Antibody substitutions against a Vibrio DUF4174 protein

The target is a DUF4174 domain-containing protein from Vibrio, and the sequence shown may be one domain of it. The site centres on a helix with both charged and hydrophobic side chains, flanked by loops and a short strand.

Target sequence: MSRILLLLLCLLPLKGHSFPNSGYAWSHRSIIYFSPQRDEYVERFLLEALMNECDLKKRDIVTLVITEDGDSEPPWVKEHFDLGVLFNLFQIHSQQHTAVLIDKDGQEKLRWGKKTNWQTLKQVIDNTDLGKQEKKRRKDPCSI

Starting antibody Fv: VH: EVQLVESGGGLVQPGGSLRLSCAASGFTFSDSFLSWVRQAPGKGLEWVSLISDSSRPYYADSVKGRFIISRDNSKNTLYLQMNSLRAEDTAVYYCARLSRNAIKDVWGQGTTVTVSS VL: DIQLTQSPSFLSASVGDRVTITCRASQGEDNVLAWYQQKPGKAPKLLIYGASNLASGVPSRFSGSGSGTEFKLTISSLQPEDFATYYCQQLSYGLRFTFGQGTRLEIK

A model of the two together, with the target as the first chain:
């Protein structure tokens, strides 16, 4: 997993409604969880992501947490990017918890608040044309 | 190889205090969420507290304001400071690790706290 | 907080039987439900996480299913070492964990 590729995917949707097609830039999907600060809702999101790690990896999903007070998970995001620019580019309202799902085509497919519905997220991805093709090719259950 | 060992249990009077410790080995302690779970004699499991890898604490309502969870990453040790103890706090106290790889089967053997006059 | 109610509270079964234990949550929090096994005098052992994922080293006769407010633990062919008490656990909103009251499984 490339952190540079992840950030490029996050930044490219910021220009609006379309993404240039690039095989390299679209190898992963992203969940970006925006928060005022690292609080109990962020900690819950991180724990839930760990519990769903197999399903996330099967769908090439990477997760980021970005906070208004200047923190990030993983920490390298804040070291390389202006987090305030990311809040503006995704049009995130101050003092609210907002998460977005960015598909491999660079388009935002889902936006939600504090509570993540992991079943809904999987269904949204699996019901796209690409997601259906990927699902047919999956052979490994989440049983490790 | 991976181990959690609780200590510090004992007999204490109502209103008293007691500090439990959980010594960890065989894994990267600083990357883990850690938890206390208790079990009263003959009863089921009850979650008590959780501390995140960034040392943010969370508590069950029954202990909030009386118990303080903490961690010392330099000593690979989890603590539970129990204050204003009550008879209903009598239980075996387990510490447990929440694994990043979704393997949550590391539990200690437990330490017994008895709150009795 | 989420309330977890297990049924049955007590189950008597024979070696080789298929058994199912149900956990009902007062509020739905899909994919955060876990199942634990506890034998007398021992610490609990994780069996299932994320409602349906088998933990490392757990025999394949154990399986988990369900979503929303109803979840099931199934043992497809009961073995002598499976006689224990079983607990479901859910992570409720605000990073609070809740256990079911337990299901005691005994040999018939």

The prefixes H: and L: mark the binder's heavy and light chains, and unprefixed residues belong to the target. Numbering runs sequentially along each chain, not by an antibody scheme. All structures and outcomes here are computed, not measured. Each candidate is made from, and compared with, the baseline, meaning the best design so far.

1. What happens when H:S54R and H:R100S are made together?

Prediction: The pair is predicted to improve binding and becomes the baseline. H:Ser54 hydrogen-bonds to Glu43, whereas the longer H:Arg54 reaches Asp71 for a salt bridge and rests against Arg38 despite their like charges. H:Ser52 takes over the bond to Glu43. H:Arg100 only grazes Leu50 and Glu53, while the small H:Ser100 settles against Leu50. Either substitution could supply the gain.

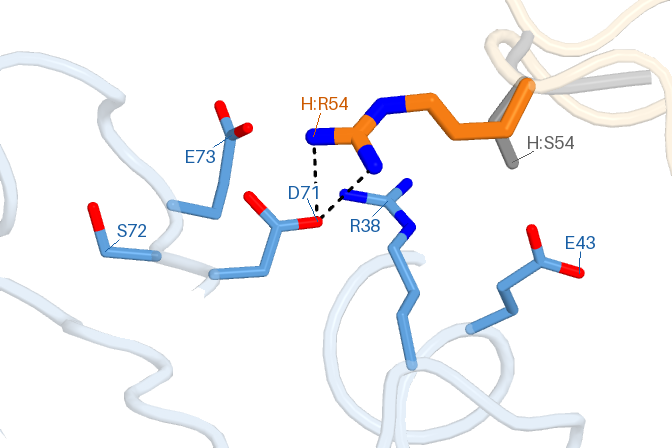
H:S54R with the old side chain in gray, the new one in orange, and target residues including Arg38, Glu43 and Asp71 in blue. Throughout, dashed lines are the polar contacts of just the one model drawn; the text goes by what most predictions agree on, which may be fewer bonds.

2. How does a candidate with H:Y58N and L:F97W fare?

Prediction: It is predicted to impair binding severely, so the baseline stays. H:Tyr58 lies against Glu40 and hydrogen-bonds to Glu43, and L:Phe97 covers Leu47 and Met51. Asparagine may be too short, or tryptophan too bulky, but the candidate has no reliable bound structure to show which.

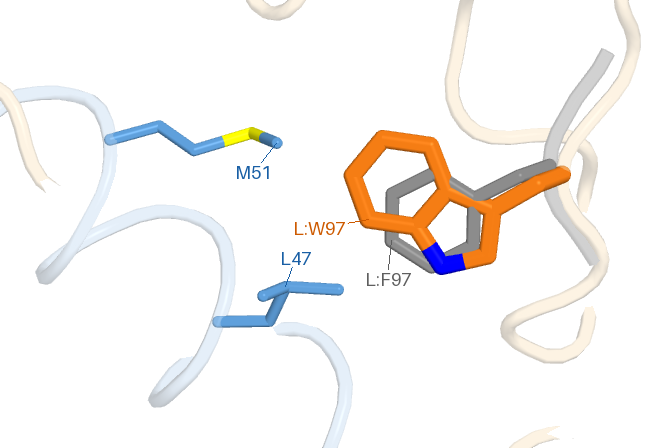
L:F97W beside Leu47 and Met51.

3. What do H:D53E and L:L95W do?

Prediction: They are predicted to impair binding greatly and are not kept. H:Asp53 forms a salt bridge with Arg38, and L:Leu95 fits against Glu43 and Arg44. Glutamate keeps the charge but lengthens the reach, while tryptophan may crowd the helix. Both explanations are tentative, since the antibody cannot be placed with confidence.

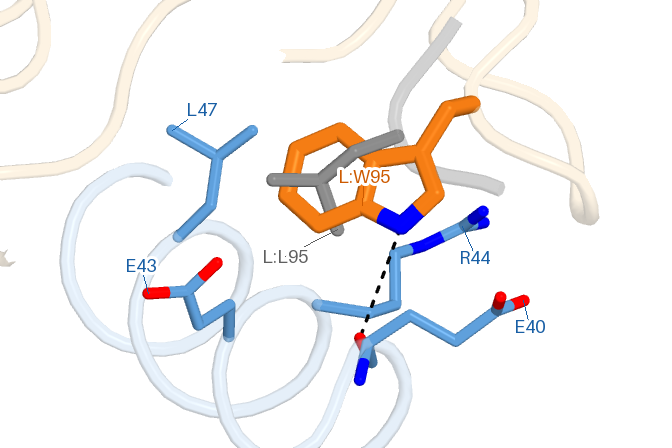
L:L95W with Glu40, Glu43, Arg44 and Leu47.

4. What is the effect of H:Y58R alone?

Prediction: Binding is predicted to stay about the same, and the baseline keeps tyrosine. Arginine replaces the contact with Glu40 and the hydrogen bond to Glu43 with a salt bridge to Glu43. Elsewhere, H:Arg54 gains a salt bridge to Glu73, but L:Glu29 loses its own to Lys115, and some light-chain packing goes too. Gains and losses appear to cancel.

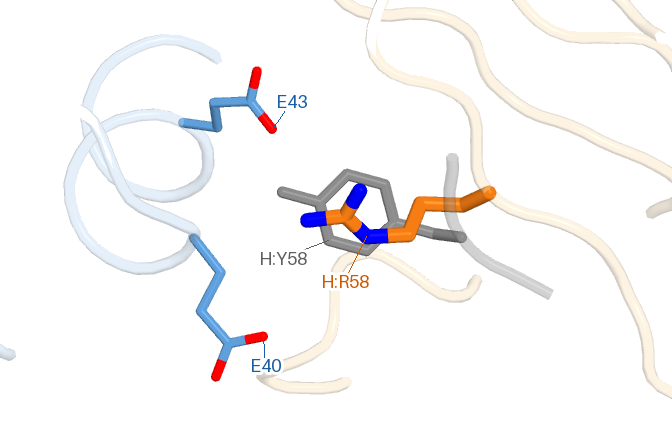
H:Y58R beside Glu40 and Glu43.

5. What follows from L:Y93D?

Prediction: This substitution is predicted to improve binding and is carried forward. L:Tyr93 makes only glancing contact with Arg44, whereas L:Asp93 forms salt bridges with Arg44 and Lys115. The gain belongs to this position, probably because a small acidic side chain complements that basic patch better than a loosely placed ring.

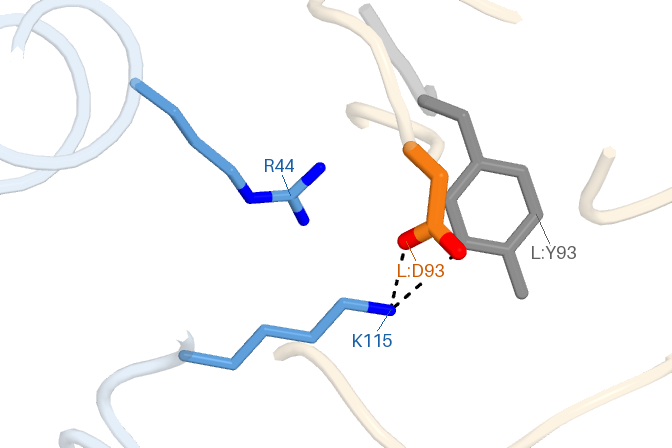
L:Y93D beside Arg44 and Lys115.

6. How do L:S56Y and L:L95E compare with the baseline?

Prediction: Together they are predicted to impair binding sharply, and both are dropped. L:Ser56 just brushes Ile144, while L:Leu95 sits against Glu40, Glu43 and Arg44. A new negative charge beside those glutamates could be repelled. However, no dependable complex emerges, and the tyrosine may share the blame.

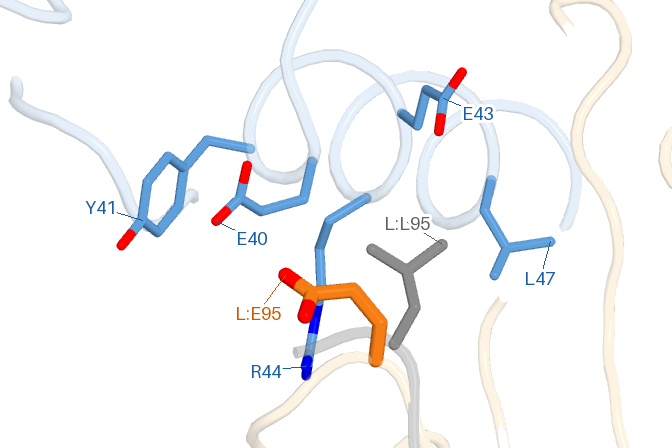
L:L95E with nearby Glu40, Glu43, Arg44 and Leu47.

7. What about L:D93Y with L:L95Y?

Prediction: Binding is predicted to be heavily impaired, leaving the baseline unchanged. Restoring L:Tyr93 removes the charge that pairs with Arg44 and Lys115, undoing candidate 5. L:Tyr95 also puts a large ring where leucine fits against the helix. The bound arrangement is too uncertain to show what that adds to the loss.

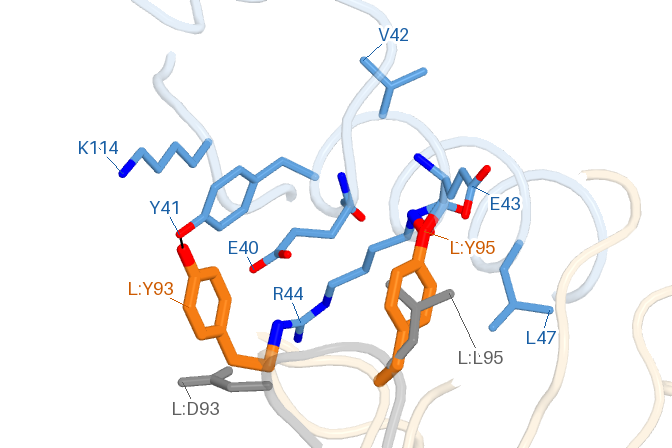
L:L95Y and L:D93Y with target residues including Glu40, Glu43, Arg44 and Lys114.

8. What comes of combining H:F33K and H:S99I?

Prediction: The combination is predicted to impair binding greatly and is set aside. H:Phe33 rests on Glu43 and Leu47, and H:Ser99 lies at the fringe of Leu47, Leu50 and Met51. Lysine may suit this largely hydrophobic surface poorly, and branched isoleucine may lack room, though there is no trustworthy model of the new contacts.

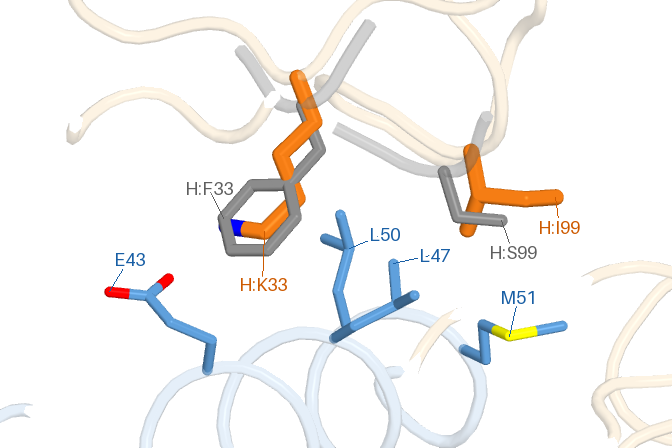
H:F33K and H:S99I with Glu43, Leu47, Leu50 and Met51.

9. How does the interface respond to H:D53W and H:S100G?

Prediction: These substitutions are predicted to impair binding, and neither is retained. H:Trp53 lies against Leu46, Leu50 and Glu73 but gives up aspartate's salt bridge with Arg38. H:Ser100 is by now only lightly touching Leu50, and H:Gly100 does no more at Met51. The added packing may not repay the lost polar contact, or glycine may loosen its loop.

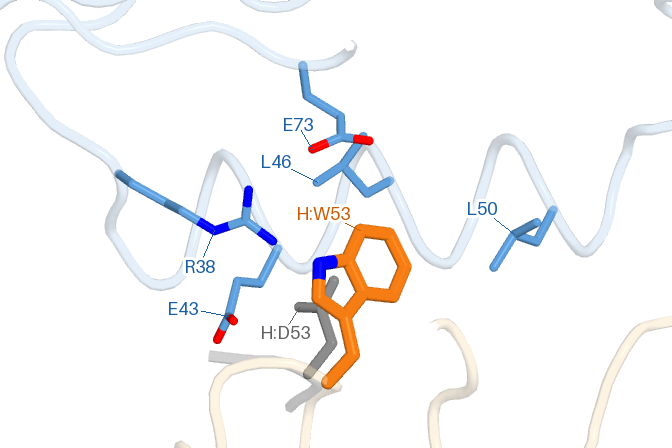
H:D53W with Arg38, Glu43, Leu46, Leu50 and Glu73.

10. What happens with H:S52N and H:D53N?

Prediction: The candidate is predicted to improve binding and becomes the baseline. H:Asn52 keeps serine's hydrogen bond to Glu43. H:Asn53 trades the salt bridge with Arg38 for hydrogen bonds to Arg38 and Glu73, plausibly also relieving repulsion from Glu43. The antibody shifts, with H:Arg54 reaching Glu73 and the Ser72 backbone, and H:Phe33 leaving Glu43 and meeting Leu50. Neither substitution is tested alone.

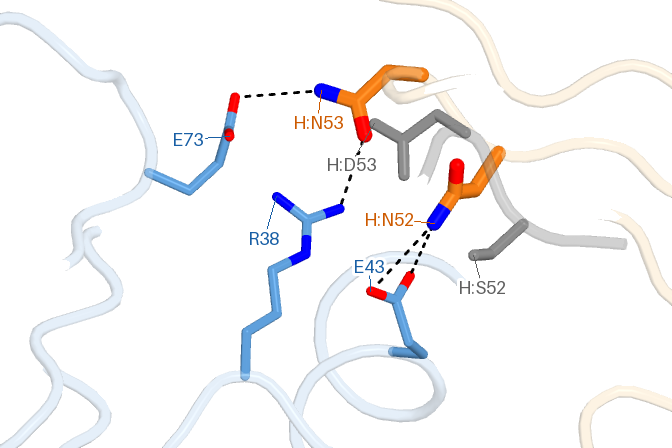
H:D53N and H:S52N with Arg38, Glu43 and Glu73.

11. What is the result of H:L98V with L:N31E?

Prediction: They are predicted to impair binding severely and are not adopted. H:Val98 touches Leu47, where leucine has no steady contact. L:Asn31 hydrogen-bonds to the Thr116 backbone and lies against Trp118, but L:Glu31 only skims Asn117, Trp118 and Gln119. The bond from L:Asn53 to Lys122 also disappears. These light-chain losses may explain the result, although a cost from valine cannot be excluded.

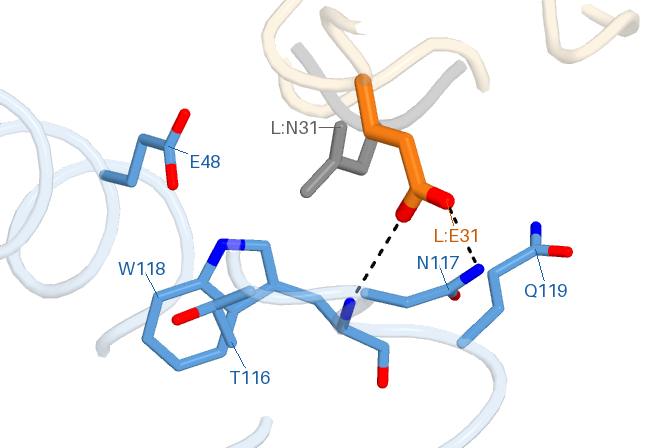
L:N31E with nearby Thr116, Asn117, Trp118 and Gln119.

12. How do H:R54V and H:N101L fare?

Prediction: This pair is predicted to impair binding sharply, so the baseline stands. Valine cannot reproduce the salt bridges from H:Arg54 to Asp71 and Glu73, or its hydrogen bond to the Ser72 backbone. H:Asn101 has only marginal contact with Glu53, Cys54 and Cys142. Losing arginine seems the likelier cause, but the candidate's position on the target is unresolved.

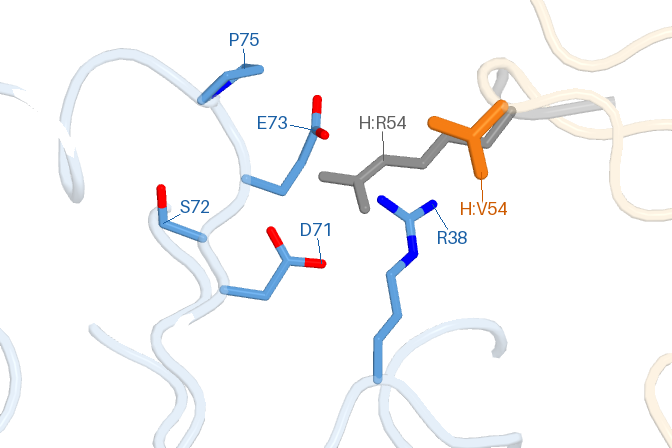
H:R54V with nearby Arg38, Asp71, Ser72 and Glu73.

13. What do H:R54K and H:Y58R do together?

Prediction: Binding is predicted to be greatly impaired, and both are discarded. H:Lys54 keeps the salt bridge to Glu73 but loses Asp71 and Ser72. H:Arg58 gives up tyrosine's contact with Glu40 and scarcely reaches Glu43. H:Arg56 also loses Glu40, and L:Asn53 loses Lys122. Since H:Y58R alone changes little on an earlier baseline, suspicion falls on lysine, whose single amino group cannot span partners as arginine's broad tip can.

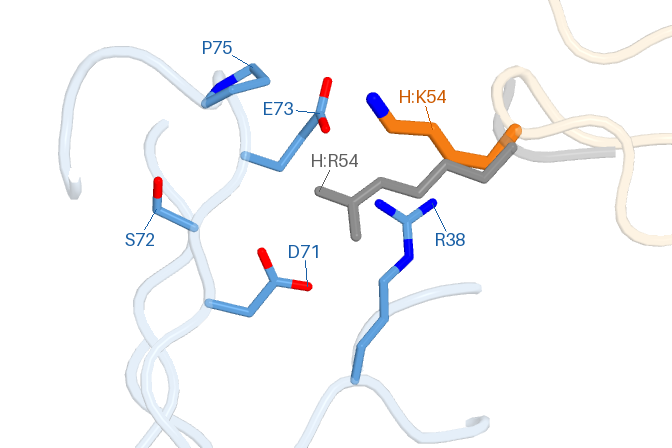
H:R54K with nearby Arg38, Asp71, Ser72 and Glu73.

14. What follows from H:N52S and L:N53S?

Prediction: The two are predicted to improve binding and are kept. The restored H:Ser52 still hydrogen-bonds to Glu43. H:Tyr58 now bonds to that glutamate too, and H:Arg56 lies against it while losing its salt bridge to Glu40. L:Ser53 exchanges asparagine's hydrogen bond to Lys122 for one to Asp55. The smaller side chains may allow a closer fit, though their separate effects are unknown.

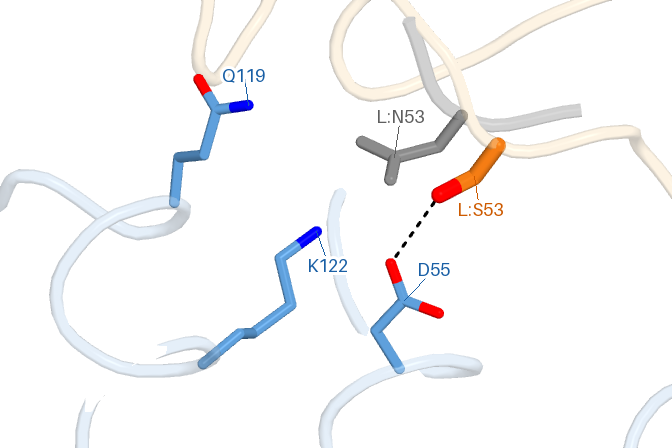
L:N53S with Asp55, Gln119 and Lys122.

Candidate 14 is the best design overall and is predicted to improve binding greatly over the start. It carries H:D53N, H:S54R, H:R100S, L:N53S and L:Y93D.

Final sequence: VH: EVQLVESGGGLVQPGGSLRLSCAASGFTFSDSFLSWVRQAPGKGLEWVSLISNRSRPYYADSVKGRFIISRDNSKNTLYLQMNSLRAEDTAVYYCARLSSNAIKDVWGQGTTVTVSS VL: DIQLTQSPSFLSASVGDRVTITCRASQGEDNVLAWYQQKPGKAPKLLIYGASSLASGVPSRFSGSGSGTEFKLTISSLQPEDFATYYCQQLSDGLRFTFGQGTRLEIK

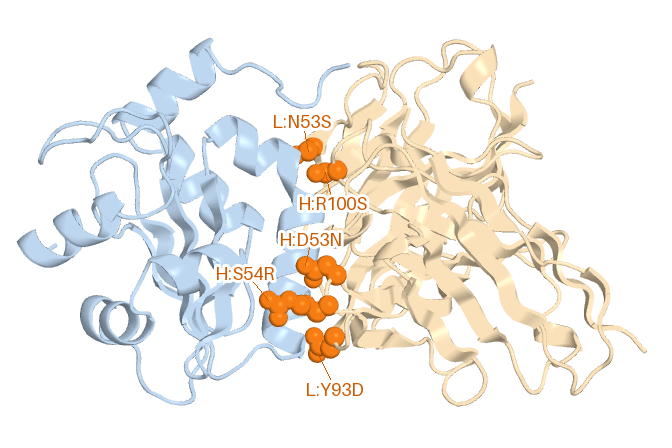
The final complex, with the target in pale blue, the binder in pale orange, and side chains that differ from the start as orange spheres.

What does this target want from a binder?

The predictions favor a hydrophobic centre with matched charges on either side. H:Phe33, L:Leu95 and L:Phe97 cover the helix around Leu47. Arginine at H:54 meets Asp71 and Glu73, while L:Asp93 and L:Glu29 meet Arg44 and Lys115. Neutral polar side chains supply hydrogen bonds: H:Asn53 to Arg38, H:Ser52 and H:Tyr58 to Glu43, L:Ser53 to Asp55, and H:Ser100 to the helix backbone.

The predictions disfavor aromatic or acidic replacements for L:Leu95, valine or lysine at H:54, tryptophan at H:53, lysine at H:33 and glutamate at L:31. Each of these warnings comes from paired substitutions and remains an inference. Among the predicted gains, only L:Y93D is shown on its own.